The binding site on the flagellar protein FliT, from Betaproteobacteria, poses a problem of mixed chemistry. Its mostly helical surface sets phenylalanine, isoleucine and leucine side chains beside glutamates and arginines, so a binder has to cover the nonpolar groups while leaving the charged ones either a partner or access to water. All structures and binding outcomes described here were computed rather than measured.

Target sequence: MNSFEIITIYEAILATTGQMLKAVQSADWENLIVLERECGRLTKILIINDESKMLSGELRQRKVEIIRQILADDAEIRTLTQPWMVQLQNILSNTVTNVGYFRHRTRQ

Starting nanobody (VHH): QVQLQESGGGLVQPGGSLRLSCSASGSTSSINLMGWYRQALGKQRELVANITSTGFTDYIDSVKGRFTISRDNAKNMVYLQMNSLKPEDTAVYFCNAKTLYGADEDGFTDYWGQGTQVTVSS

Numbering is sequential along each chain and follows no antibody scheme. Target residues are marked as FliT's, and all others belong to the nanobody.

In the starting design, L33 of CDR1 and N50, T52, F56 and D58 of CDR2 gathered around FliT F4. T52 and T54 hydrogen-bonded to FliT E11, and T54 also to FliT R62. In CDR3, K98 formed a salt bridge with FliT E5, while L100 and F108 covered the surface around FliT I9.

## Design 1: positions 56 and 108

With F56->W and F108->W together, predicted affinity fell. W56 still lay against FliT F4, E58 and R62 but lost FliT L59, and W108 kept FliT M1, E5 and T8 but lost FliT I9. The larger rings may have fitted these aliphatic surfaces less well, although neither substitution was tested alone.

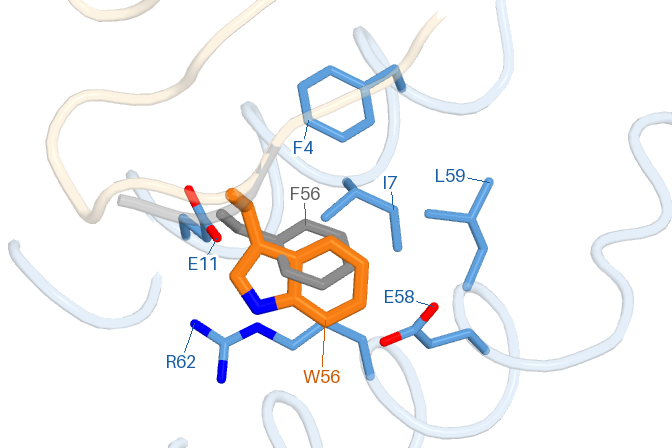
F56->W beside FliT F4, E58, L59 and R62, with the old side chain gray, the new one orange and target residues blue. Throughout, dashed lines are the polar contacts of just the one model drawn; the text goes by what most predictions agree on, which may be fewer bonds.

## Design 2: position 100

L100->Y made predicted affinity fall sharply. The leucine had rested against FliT I9, L42 and I45, with a backbone hydrogen bond to FliT R41. The tyrosine could not be placed reliably, but a long, polar-tipped ring plausibly suited this aliphatic patch poorly.

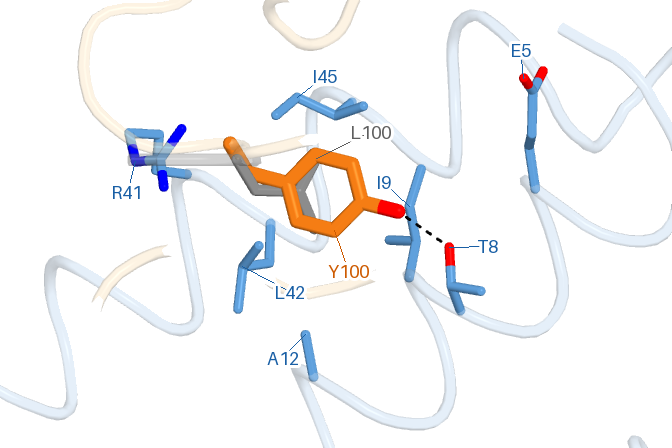
L100->Y with FliT I9, R41, L42 and I45.

## Design 3: position 33

After L33->F, predicted affinity fell. Leucine had touched FliT F4, and phenylalanine reached FliT E5 and T8 as well, while N32 gained a hydrogen bond to FliT T8. However, K98 lost its salt bridge and F108 lost contact with FliT T8, suggesting that the ring gained ground at its neighbors' expense.

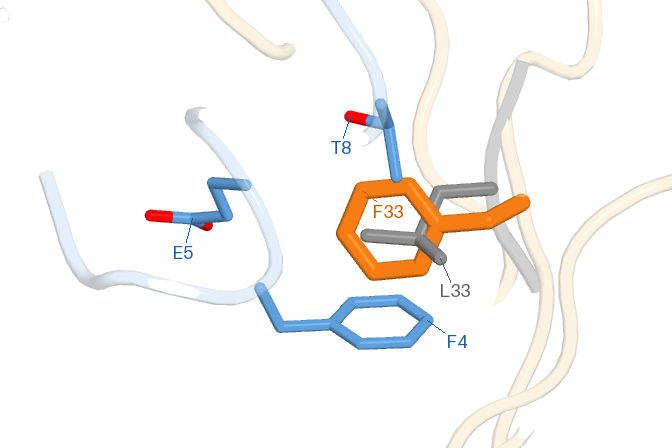
L33->F with FliT F4, E5 and T8.

## Design 4: position 50

N50->Y brought a large fall in predicted affinity. The asparagine had sat directly against FliT F4, and the tyrosine's placement was too uncertain to interpret. There may have been too little room for another ring among the side chains surrounding FliT F4.

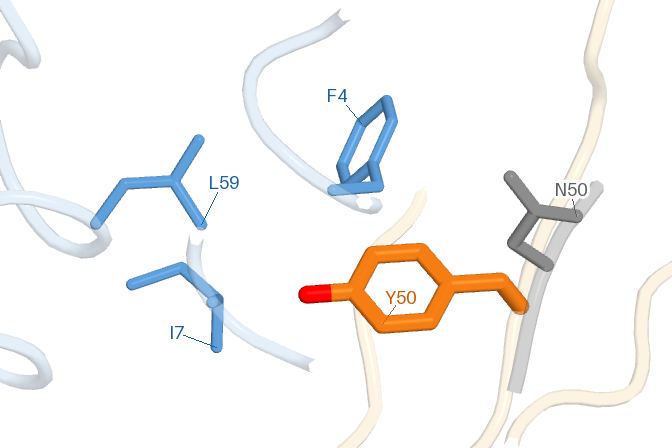
N50->Y with FliT F4, I7 and L59.

## Design 5: positions 32 and 101

When N32->F in CDR1 was paired with Y101->I in CDR3, predicted affinity fell steeply. N32 had only grazed FliT T8 and A12, as Y101 had FliT R41. No dependable pose emerged for the new residues, and the faint original contacts did not explain the loss.

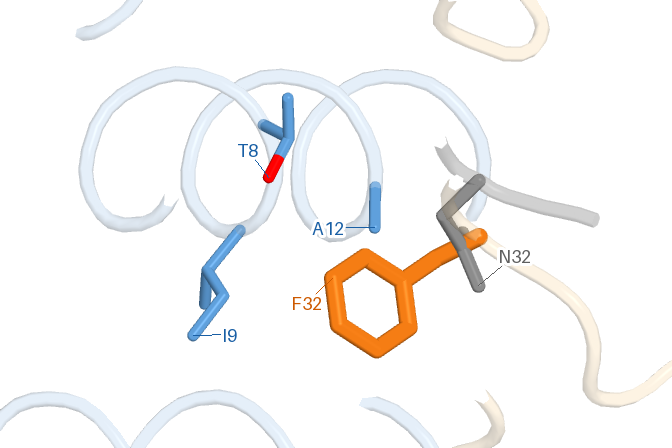
N32->F with FliT T8, I9 and A12.

## Design 6: positions 52 and 56

T52->N and F56->M were made together in CDR2, and predicted affinity rose above that of the starting design. N52 kept the contact with FliT F4 and the hydrogen bond to FliT E11, while close packing against that glutamate passed to T54, which lost its bond to FliT R62. M56 retained FliT F4 and R62 and exchanged FliT E58 and L59 for FliT I7.

Flexible methionine may have followed this surface better than a rigid ring, though the gain could not be assigned to either substitution. Both were carried forward in the best design so far.

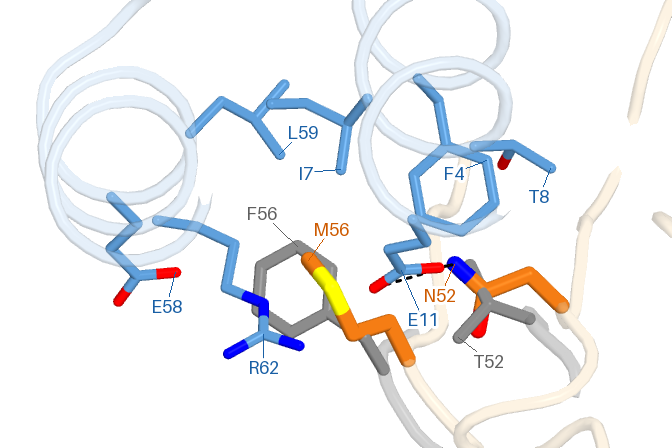
T52->N and F56->M with FliT F4, I7, E11 and R62.

## Design 7: position 107

G107->F in CDR3 caused predicted affinity to fall. Glycine had brushed FliT M1 and I45, and phenylalanine made similarly faint contact with FliT M1 and N49. The ring apparently found little to bury itself against, and may have restricted the loop.

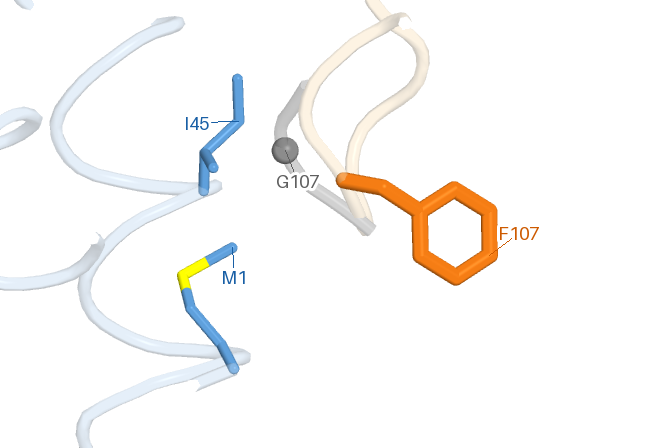
G107->F with FliT M1 and I45.

## Design 8: position 52

With N52->H, predicted affinity fell. Histidine touched FliT F4, T8 and E11 but lacked asparagine's hydrogen bond to the glutamate, and T54 lost both its bond and its packing there. Broader contact probably could not repay the cost of depriving a carboxylate of its partners.

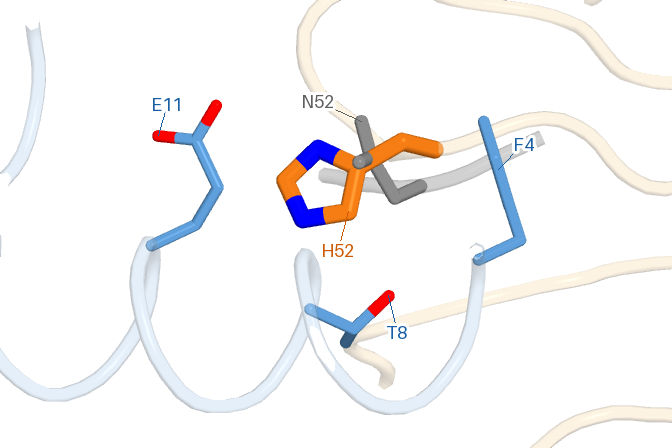
N52->H with FliT F4, T8 and E11.

## Design 9: positions 52 and 54

Combining N52->R with T54->Y led to a steep fall in predicted affinity. Arginine formed a salt bridge with FliT E11 and touched FliT I7, but left FliT F4 and came near the like charge of FliT R62. Y54 lay against FliT E11 without threonine's hydrogen bond.

L33, N50 and M56 also lost FliT F4, although L47 gained it and K98 made contact with FliT E5. The disturbed cluster and the charge repulsion likely outweighed the salt bridge.

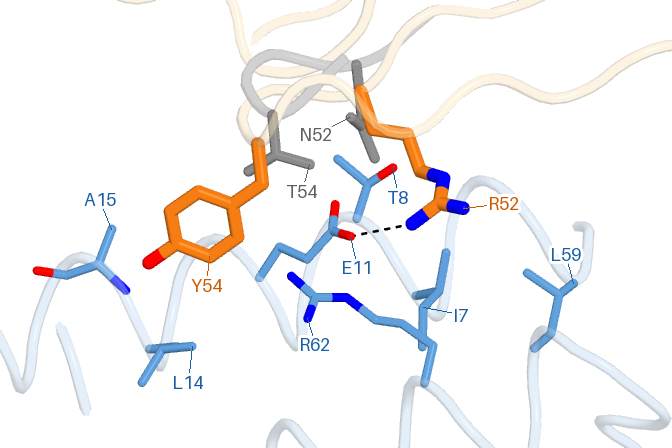
N52->R and T54->Y with FliT I7, E11 and R62.

## Design 10: position 105

After E105->P in CDR3, predicted affinity rose. Glutamate had only skimmed FliT I45 and I48, whereas proline made a backbone hydrogen bond to FliT R41. Proline restricts the backbone and may have held its carbonyl in a suitable position to accept that bond. This became the best design so far, carrying T52->N, F56->M and E105->P.

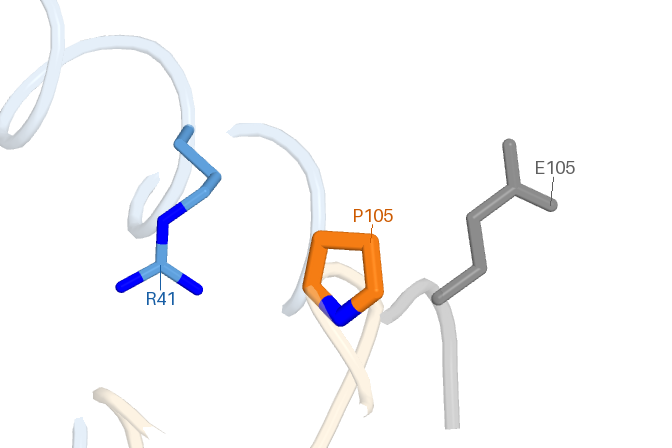
E105->P with FliT R41, the old binder laid onto the new pose.

## Design 11: position 107

G107->L produced a fall in predicted affinity. Like glycine, leucine scarcely reached FliT I45, and elsewhere M56 lost FliT I7. Hydrophobic bulk again seemed to offer nothing here, and it may have shifted the fit in CDR2.

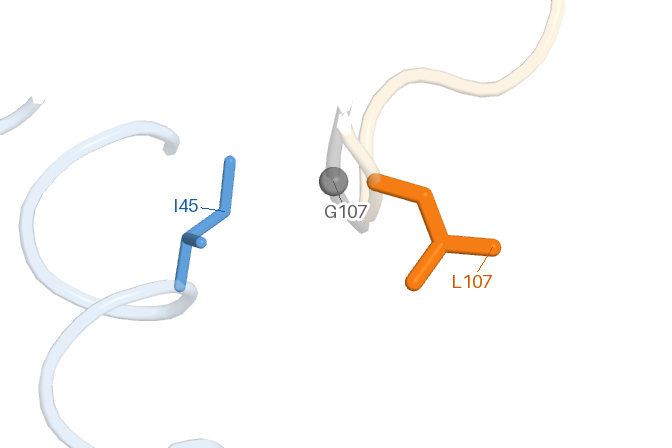
G107->L with FliT I45.

## Design 12: positions 50 and 51

N50->D and I51->A together left predicted affinity about the same. Aspartate, close to asparagine in size, kept the contact with FliT F4, and position 51 remained only marginally in touch with that ring. L33 gained FliT E5 and T8 without a net benefit, and the pair was not kept.

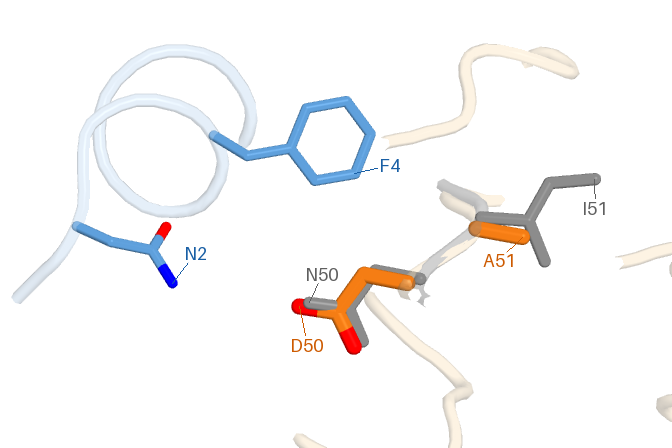
N50->D and I51->A with FliT N2 and F4.

## Design 13: position 32

When N32->H was introduced, predicted affinity fell. Both side chains made only glancing contact with FliT T8 and A12, so the contacts did not account for the result.

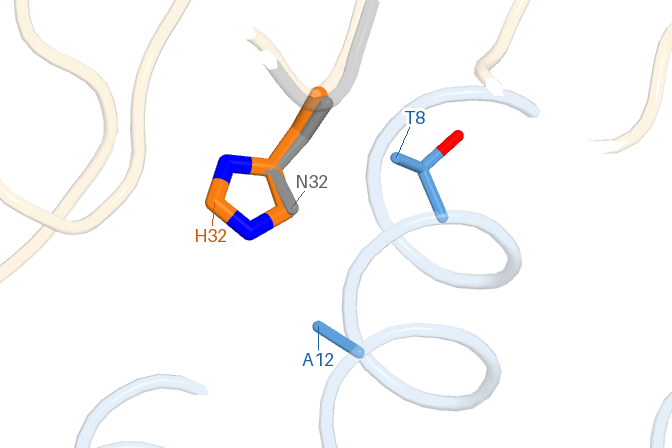
N32->H with FliT T8 and A12.

## Design 14: position 105

P105->D made predicted affinity fall. The backbone hydrogen bond to FliT R41 disappeared, and aspartate merely brushed FliT I45, much as glutamate had. This supported the idea that proline shaped the loop, although an acidic side chain might also have been unfavorable in itself.

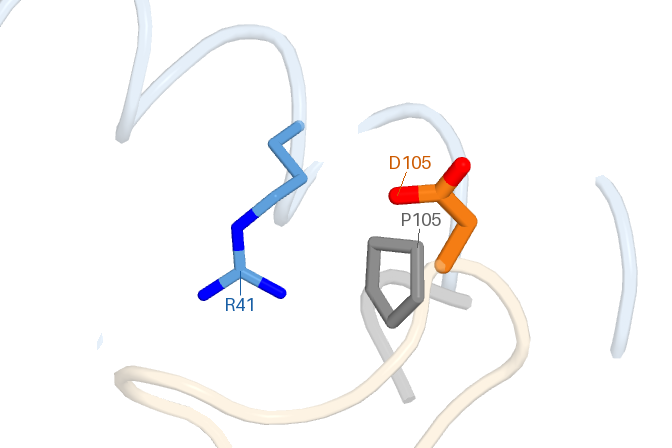
P105->D with FliT R41.

## Design 15: positions 58 and 107

With D58->A and G107->N, predicted affinity was essentially unchanged, and neither was carried forward. Alanine still met FliT F4, suggesting that this contact did not need the carboxylate. Glycine had grazed FliT I45, and asparagine added only a light touch on FliT M1. Unless opposite effects cancelled, position 107 did not strictly require glycine.

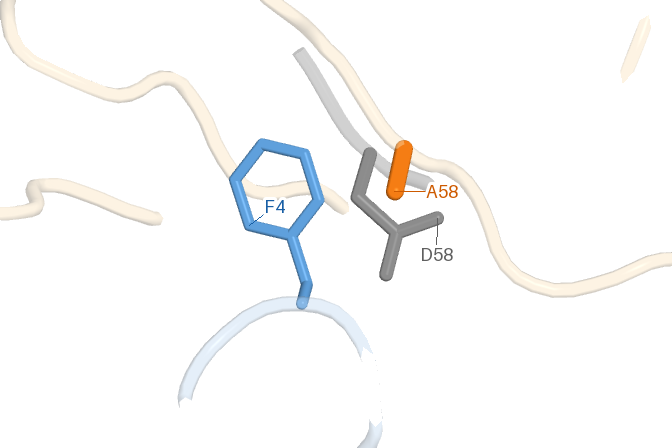
D58->A with FliT F4.

## Design 16: position 32

Following N32->Y, predicted affinity fell. Tyrosine turned a faint contact with FliT A12 into a close one, and L33 and N52 both gained FliT T8, the latter with a hydrogen bond. However, L100 and P105 lost their backbone bonds to FliT R41, and L100 lost FliT L42. The local gains appeared to come at the cost of CDR3's fit.

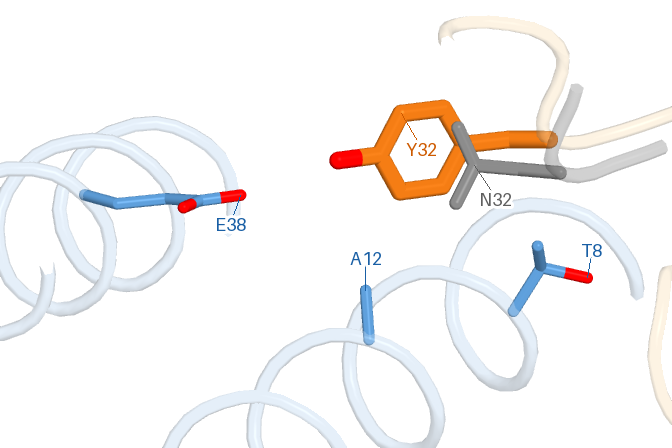
N32->Y with FliT T8, A12 and E38.

## The best design overall

Design 10, with T52->N, F56->M and E105->P, was the best overall. Its predicted affinity was far above that of the start, and its interface was modelled with moderate confidence.

Final sequence: QVQLQESGGGLVQPGGSLRLSCSASGSTSSINLMGWYRQALGKQRELVANINSTGMTDYIDSVKGRFTISRDNAKNMVYLQMNSLKPEDTAVYFCNAKTLYGADPDGFTDYWGQGTQVTVSS

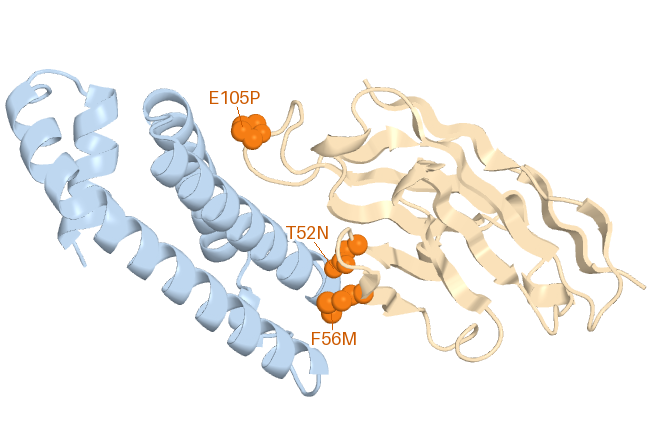
The final complex, with FliT pale blue, the nanobody pale orange and side chains that differ from the start as orange spheres.

## What FliT wants from a binder

The predictions favored small or flexible side chains around FliT F4, supplied by L33, N50, N52, M56 and D58, with the methionine also reaching FliT I7. At FliT E11 they favored compact, neutral hydrogen-bond donors, as in N52 and T54. In CDR3, the preferred arrangement placed aliphatic L100 against FliT I9 and L42, aromatic F108 across FliT M1, E5, T8 and I9, and the backbones of L100 and P105 in hydrogen bonds with FliT R41.

The main thing to avoid was added bulk. Predicted affinity fell with aromatic residues at 32, 33, 50, 52 and 100 and with large hydrophobic residues at 107. It also fell with paired tryptophans at 56 and 108, and with R52 alongside Y54. Extra contacts, even a salt bridge, were disfavored when they came at the cost of the cluster around FliT F4 or the hydrogen bonds to FliT E11 and R41.